The target is a putative zinc ribbon domain-containing protein from Flavobacterium.

Target sequence: MENKILCQSCGMPLDTEAVKGTEKNGLKNNEYCKYCYENGAFKDSNMNLDEMRNNVKNQMKKLELHENAIQKAVNILPMLKRWKS

Starting nanobody, numbered sequentially along its chain: EVQLVESGGGVVQPGRSLRLSCAASGFTLSNNLMHWVRQAPGKGLEWIGYILRSGRTEYNPSLKSLVTISRDDSTNTLYLQMNSLRAEDTAIYYCAKHGSYFFKPDEVDFLDYWGKGTLVTVSS

This is the structural model for those sequences.
């Protein structure tokens, strides 16, 4: 399986420039997606890891994605740069 | 091998209806989140709607009154019904399979398999 560059906040694949977040100067950020990071800052700066777990889980459940995919996505979150202490 | 083949496009007069088909092979439609997307000449991709594994549908609010997505599980075929067609509905129409990750409906970047598209031209 191919390795993917993931958003270090929510685990979303950063496959294209369109999904990447932005720095203050408008340049694309290679570590965070546009749903998490814009204009040089996290959009959800007060969110904790448990809230991110629930957000990812709830969005994937709303799309009726398979449970093994949901569990995999939630389980990677603690390993991401944003959530490591 | 996953394949999606759209058909049913062509030239149609304004005000008419048209049903597009998307024949799927290599996977079961009812086990997957499926989308319809279109691209008008010189424009970007526009998301039309999706059908969930349960059969529930959601649509782009700007198109909601004009389109209906359905599927026939016995033939593994996805459909897009379009009504009251206008010249602005001229586009290549694609069906696409959702990947394994979460996605907002107005973002087509996470659709991992696409058909070749079928051209619909709405013209007098």
């Amino acid at each position: 399986m191919e390795n993917k560059i993931l958003c270090q906040s929510c685990g979303m694949p950063l496959d294209t420039e369109a999904v990447k977040g932005t720095e203050k100067n408008g340049l694309k950020n290679n570590e965070y997606c546009k749903y998490c990071y814009e204009n040089g800052a996290f959009k959800d700066s007060n969110m904790n890891l448990d809230e991110m777990r629930n957000n990812v889980k709830n969005q994937m459940k709303k799309l009726e994605l398979h449970e093994n995919a949901i569990q995999k996505a939630v389980n990677i979150l603690p390993m991401l740069k944003r959530w490591k202490s | 091998e996953v394949q999606l083949v759209e058909s049913g496009g062509g030239v149609v007069q304004p005000g008419r209806s048209l049903r597009l088909s998307c024949a799927a092979s290599g996977f079961t439609l009812s086990n997957n989140l499926m989308h319809w997307v279109r691209q008008a000449p010189g424009k970007g991709l526009e998301w039309i709607g999706y059908i969930l594994r349960s059969g529930r549908t959601e649509y782009n609010p700007s198109l909601k009154s004009l389109v209906t997505i359905s599927r026939d599980d016995s033939t593994n075929t996805l459909y897009l019904q379009m009504n009251s067609l206008r010249a602005e509905d001229t586009a290549i129409y694609y069906c696409a399979k959702h990947g394994s990750y979460f996605f907002k409906p107005d973002e087509v970047d996470f659709l991992d398999y696409w058909g070749k598209g079928t051209l619909v031209t709405v013209s007098s």

Every structure and every effect on binding described here is computed rather than measured.

What does L33R do in the nanobody's CDR1, where leucine rests against the target's L63? The replacement is computed to be unfavorable, so the starting design remains the parent, the best design so far and the basis for the next variant. The model cannot place this variant reliably, so its contacts are unknown. A likely reason for the loss is that charged arginine is costly to bury beside a hydrophobic side chain.

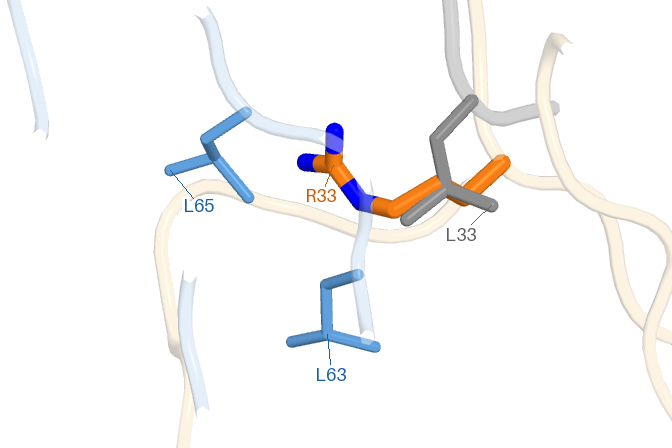
L33R is shown near target L63 and L65, with the old side chain gray, the new one orange and target residues blue, as in all the close-ups. Dashes in these pictures mark polar contacts in a single prediction; the text counts only contacts that most of the models share.

What about S54K/H98W, given that S54 in CDR2 hydrogen-bonds to target E64 through both backbone and side chain, while H98 in CDR3 only grazes target L63 and L65? The pair is computed to be strongly unfavorable, and no dependable binding geometry emerges. Lysine beside glutamate suggests a salt bridge, but a long side chain may be unable to reproduce serine's close hydrogen bond. Tryptophan may also be too bulky, and the two effects cannot be separated.

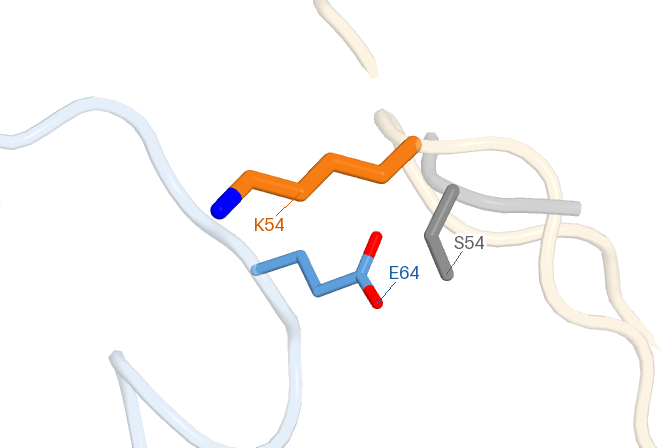
S54K is shown beside target E64.

How does R53Y fare, when the binder's R53 lies against target H66 and hydrogen-bonds to target E64 through its own backbone and side chain? It is computed to be highly unfavorable, leaving the complex too uncertain to read. Tyrosine could in principle stack with histidine, but it probably cannot reproduce the bond that arginine's flexible side chain donates to the backbone of E64.

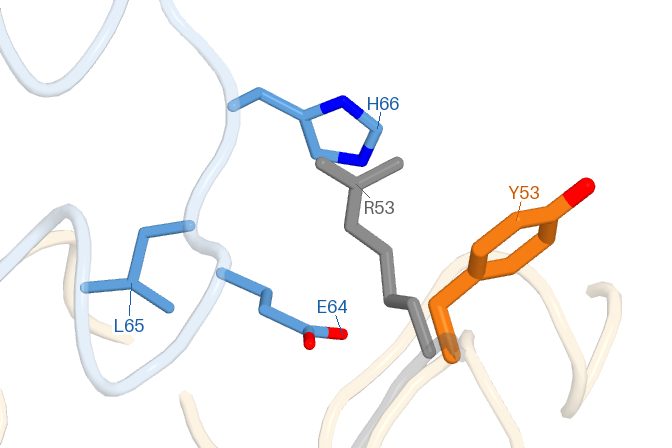
R53Y is overlaid on the parent's pose, with target E64, L65 and H66.

What follows from Y101R/F103Y in CDR3, where Y101 leans on target P13 and F103 brushes target L63? The result is computed to be about neutral, and the parent stays. R101 now meets target M12 and forms a salt bridge with target D15. Y103 settles against target C10, M12, Y35 and Q59 and hydrogen-bonds to N55, while the binder's F110 loses its contact with M12. The new polar interactions may only just repay the cost of stripping water from those groups.

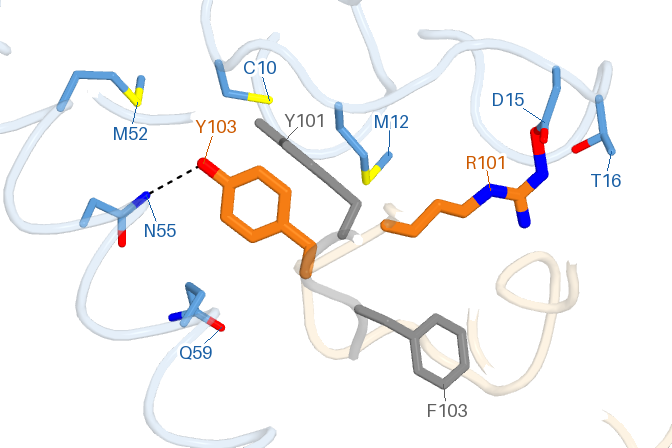
Y101R/F103Y is shown among target C10, M12, D15, T16, M52, N55 and Q59.

Where does L33W/S100N lead, enlarging both the leucine against target L63 and a CDR3 serine that skims target M60, L65 and A69? This variant is computed to be very unfavorable and has no trustworthy placement. Tryptophan keeps position 33 hydrophobic, so its size may be the difficulty, although asparagine at 100 could contribute too.

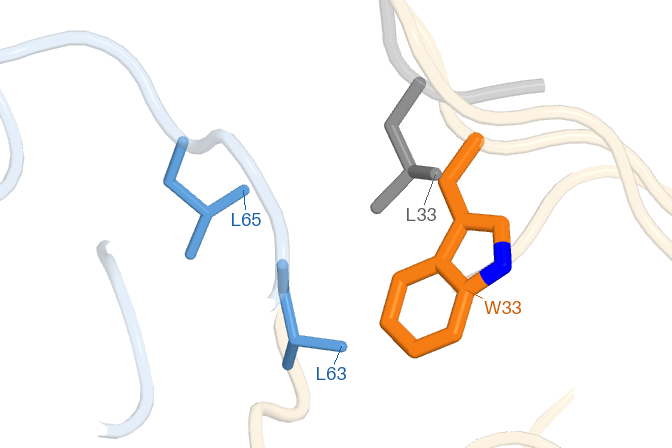
L33W is shown next to target L63 and L65.

What happens with R53Y/F102M, which changes the arginine at target E64 and H66 along with a CDR3 phenylalanine lying against target M12, Q59 and M60? The combination is computed to be strongly unfavorable, and its contacts cannot be assigned. R53Y alone is enough for a loss of this kind, so we learn only that methionine at 102 does not rescue it.

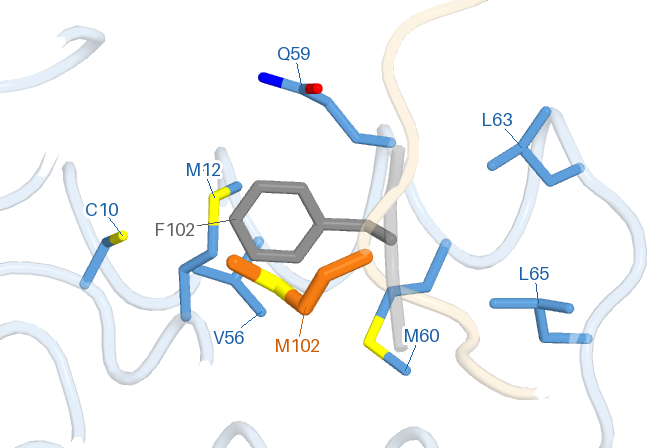
F102M is overlaid on the parent's pose, with target C10, M12, V56, Q59, M60, L63 and L65.

How would you judge L52N/R53E, knowing that the binder's L52 covers target L63 and E64, next to where R53 holds E64 and H66? It is computed to be unfavorable by a wide margin, with no reliable model of the complex. Asparagine plausibly gives up hydrophobic cover, while glutamate removes a side-chain hydrogen-bond donor and brings negative charge near E64. Either could account for the result.

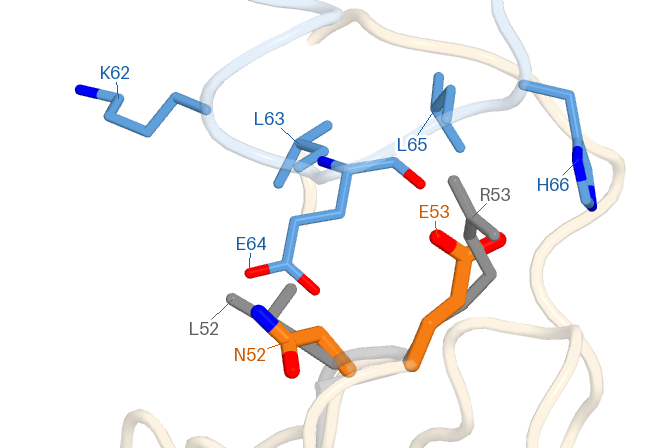
L52N/R53E is overlaid on the parent's pose, with target residues K62 through H66.

And R53Y/S54K, which changes both of the neighboring binder residues that hydrogen-bond to target E64? This too is computed to be highly unfavorable, and the binding geometry is unresolved. The loop keeps its net charge, losing arginine and gaining lysine, which suggests that positive charge nearby cannot stand in for well-placed hydrogen bonds.

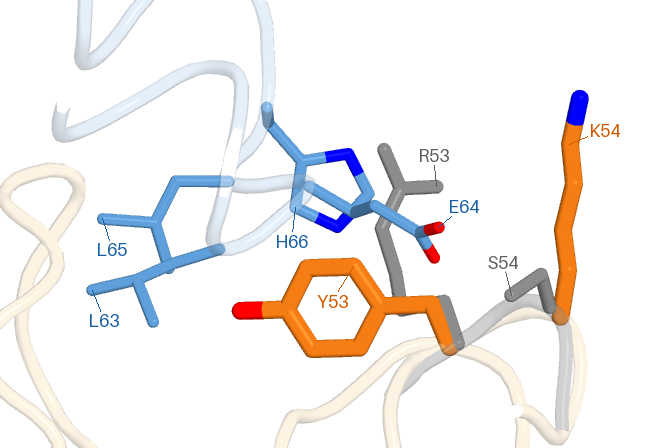
R53Y/S54K is overlaid on the parent's pose, with target residues L63 through H66.

What does K104F bring to CDR3, where lysine lies along target Y35? Its effect is computed to be roughly neutral, and it is not kept. Phenylalanine contacts the same tyrosine. Lysine's hydrocarbon stem probably already supplies much of the nonpolar surface that a ring can offer here.

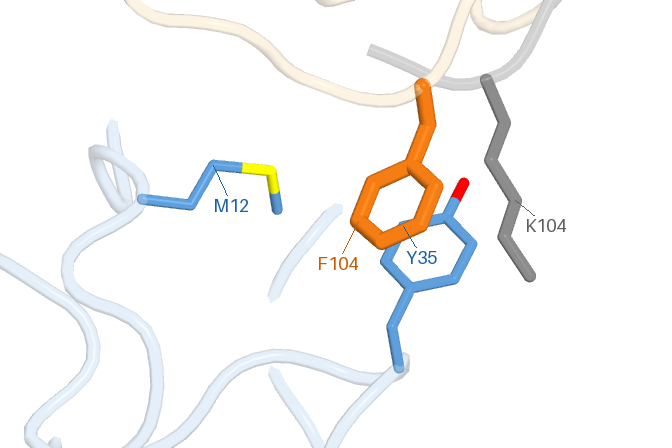
K104F is shown with target M12 and Y35.

How does L52H/R53A compare, replacing the leucine over target L63 and E64 and the arginine that engages target E64 and H66? It is computed to be strongly unfavorable, and the nanobody's position becomes uncertain. Alanine has no side-chain donor and little reach toward H66, while histidine is a more polar partner for L63. Both may matter, but their shares are unknown.

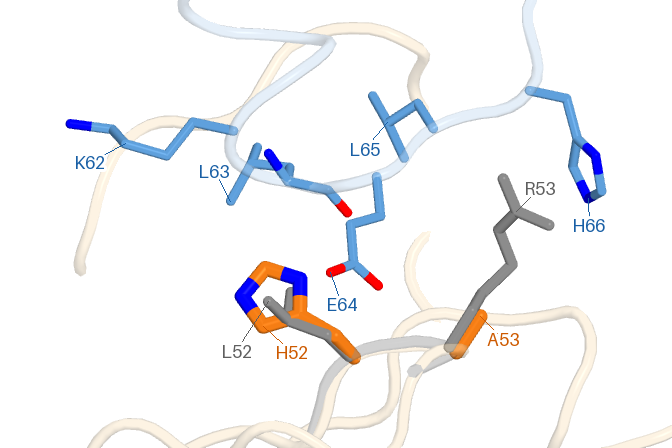
L52H/R53A is overlaid on the parent's pose, with target residues K62 through H66.

What should we expect of F110W, enlarging a CDR3 ring that sits on target M12, P13 and V19? It is computed to be essentially neutral, so the starting design is still the parent. Tryptophan keeps those contacts, reaches target Y35 and hydrogen-bonds to the backbone of P13, while the binder's D109 gains a salt bridge with target K34. The site evidently has room in the model, but the contacts do not explain the lack of gain.

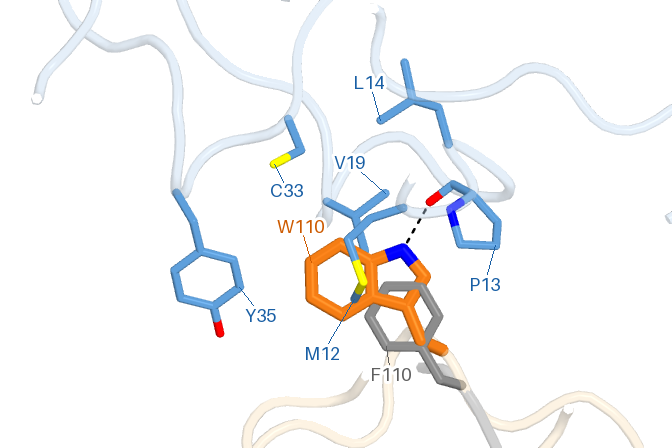
F110W is shown among target M12, P13, L14, V19, C33 and Y35.

What comes of S100D/P105G in CDR3, where the serine lightly touches target M60, L65 and A69 and the proline has no lasting contact with the target? The pair is computed to be favorable, and this variant becomes the parent. D100 rests against target A69, G105 just grazes target Y35, and the binder's F103 now presses on target L63. Aspartate may fill the space beside A69 better, and glycine may free the loop from proline's rigid backbone. Neither replacement is tested alone, so the credit belongs to the pair.

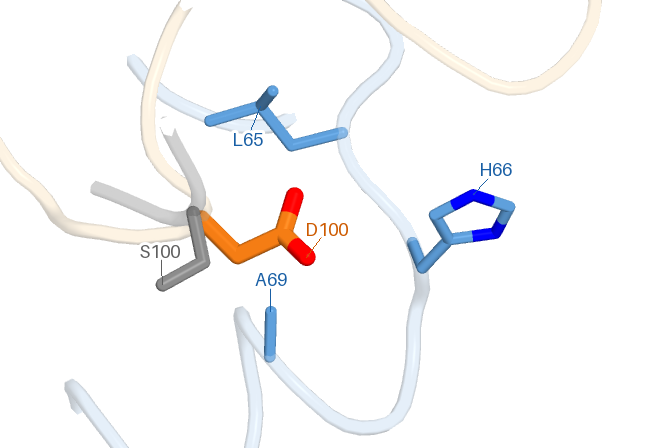
S100D is shown with target L65, H66 and A69.

What does Y101M do to this parent, in which the binder's tyrosine lies against target K4 and P13? It is computed to be about neutral and is not carried forward. Methionine keeps both contacts. Elsewhere the binder's F103 trades target L63 for P13, and its D109 loses touch with target V19. At this stage position 101 seems mainly to supply nonpolar surface, which methionine can also provide.

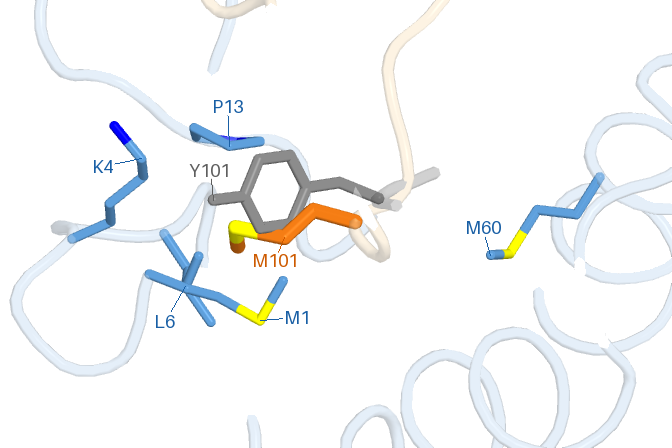
Y101M is shown among target M1, K4, L6, P13 and M60.

Where would you place Y50N/S54D, with CDR2's Y50 resting on target L63 and its S54 hydrogen-bonded to target E64? The variant is computed to be very unfavorable, with no arrangement firm enough to inspect. Asparagine probably leaves L63 less covered, and aspartate would put a negative charge beside a glutamate. Both charges tried at 54 accompany large losses, though always alongside another replacement.

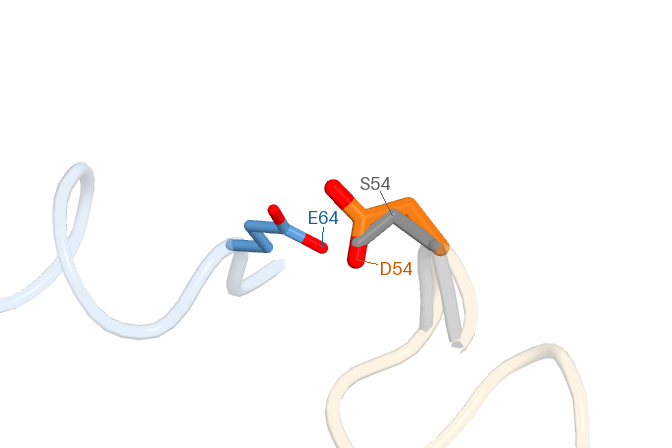
S54D is overlaid on the parent's pose, beside target E64.

What about F102Y, adding a hydroxyl to a CDR3 ring that in this parent contacts target C10, V56, Q59 and M60? It is computed to be strongly favorable and joins S100D/P105G in a new parent. Y102 lies against target Q59 and L63, while the binder's F103 leaves L63. The neighboring Y101 gains contacts with target C10 and G11 and a hydrogen bond to the backbone of C10. The added hydroxyl shows no hydrogen bond of its own to the target, so the benefit is probably indirect: the more polar ring sits differently and lets its neighbor fit more closely.

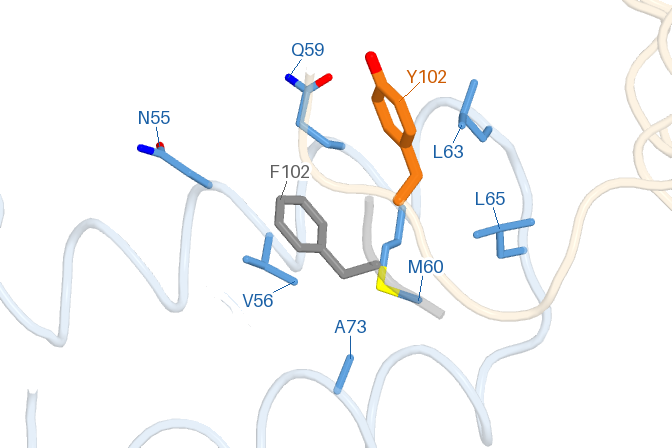
F102Y is shown among target N55, V56, Q59, M60, L63, L65 and A73.

How does R53T/D100I turn out, changing the arginine at target E64 and H66 and the aspartate against target A69? It is computed to be highly unfavorable, and the nanobody shifts on the target. T53 still hydrogen-bonds to E64, but lacks arginine's side-chain bond to that residue's backbone and its contact with H66. I100 stays against A69. The binder's N31 loses its backbone hydrogen bond to target H66, and its Y101 lets go of target C10 while picking up target M1 and K72. Losing arginine is a plausible cause, given the other variants at 53, although isoleucine may add to the damage.

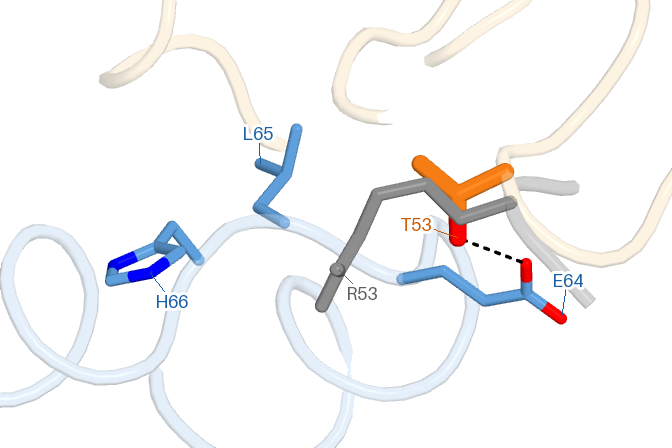
R53T is shown with target E64, L65 and H66.

What is the effect of L33V/Y101H, when the binder's L33 touches target L63 and L65, and its Y101 bonds to the backbone of target C10 while contacting C10 through P13 and A73? The pair is computed to be unfavorable by a large margin, and the nanobody again moves. V33 scarcely reaches the two leucines, and H101 contacts only target K4 and P13. The binder's Y102 swaps target L63 for C10, V56 and M60, while its F103 loses target C10 and M52. Both new side chains are probably too short for their predecessors' roles, though neither can be blamed alone.

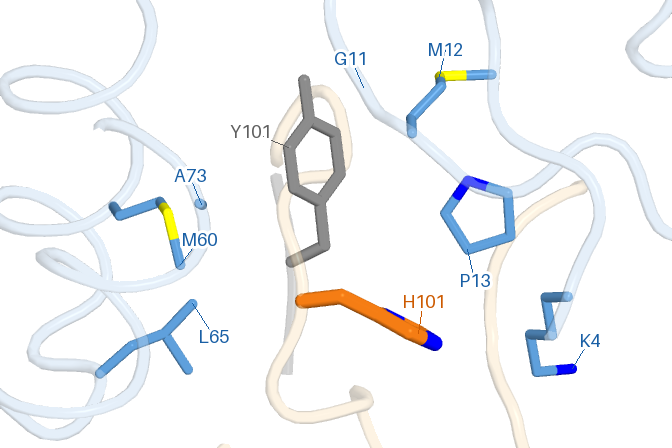
Y101H is shown among target K4, G11, M12, P13, M60, L65 and A73.

And what of Y101L/D106M, replacing that same tyrosine at target C10 and a CDR3 aspartate whose backbone hydrogen-bonds to target Y35? It is computed to be strongly unfavorable. L101 retains only target P13, and M106 makes no consistent contact. The binder's Y102 loses target L63, and its F103 loses target M52 and N55. A new contact from binder K104 to target M12 and a salt bridge from binder E107 to target K34 do not make up the difference. The two missing hydrogen bonds likely loosen the loop. Methionine's neutrality at 101 fits this reading, because it comes before F102Y, when the tyrosine has no bond to C10 to lose.

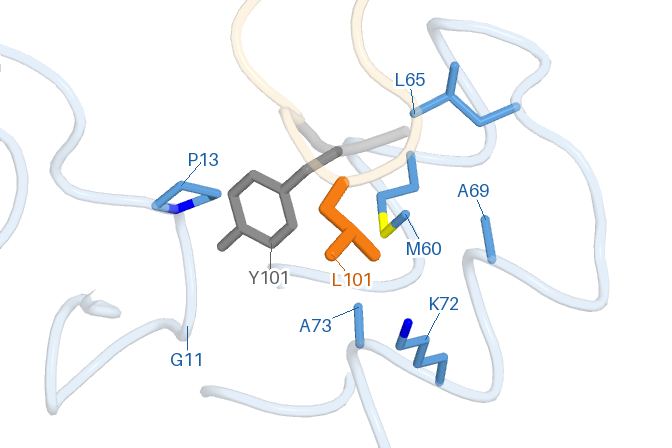
Y101L is shown among target G11, P13, M60, L65, A69, K72 and A73.

The best design overall carries S100D/F102Y/P105G and is computed to be far more favorable than the start, with a confidently modelled interface.

Final sequence: EVQLVESGGGVVQPGRSLRLSCAASGFTLSNNLMHWVRQAPGKGLEWIGYILRSGRTEYNPSLKSLVTISRDDSTNTLYLQMNSLRAEDTAIYYCAKHGDYYFKGDEVDFLDYWGKGTLVTVSS

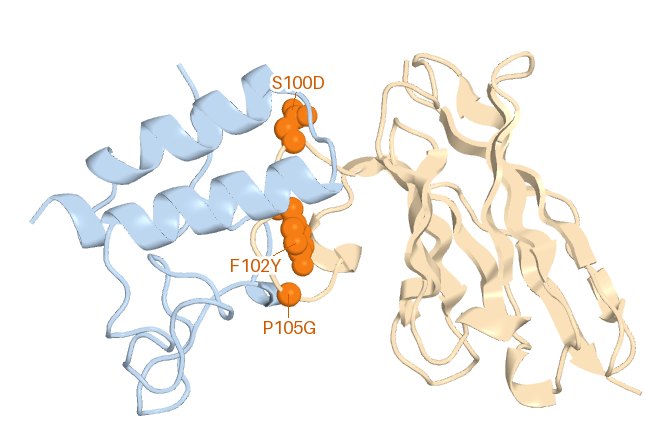
The whole final complex is shown with the target pale blue, the binder pale orange and the side chains that differ from the start as orange spheres.

What, then, does this target want from a binder? The predictions favor a close hold on its L63 to H66 stretch. Binder L33, Y50 and L52 give hydrophobic cover to target L63, arginine at 53 engages target E64 and H66, and a small serine at 54 hydrogen-bonds to E64. They disfavor charge at 33 and every replacement tried at 53. Paired replacements also caution against resizing 33, putting smaller or more polar residues at 50 or 52, and charging 54.

In CDR3, the predictions favor aspartate at 100 together with glycine at 105, and above all tyrosine at 102 against target Q59 and L63. With that in place, tyrosine at 101 reaches the backbone of target C10 and appears best left unshortened, while phenylalanine at 103 covers target C10, M52, N55 and V56. Binder D106 and D109 add polar links to target Y35, and D109 also pairs with target K34. Positions 104 and 110 accept the larger aromatic side chains tried there, but with no predicted gain in binding.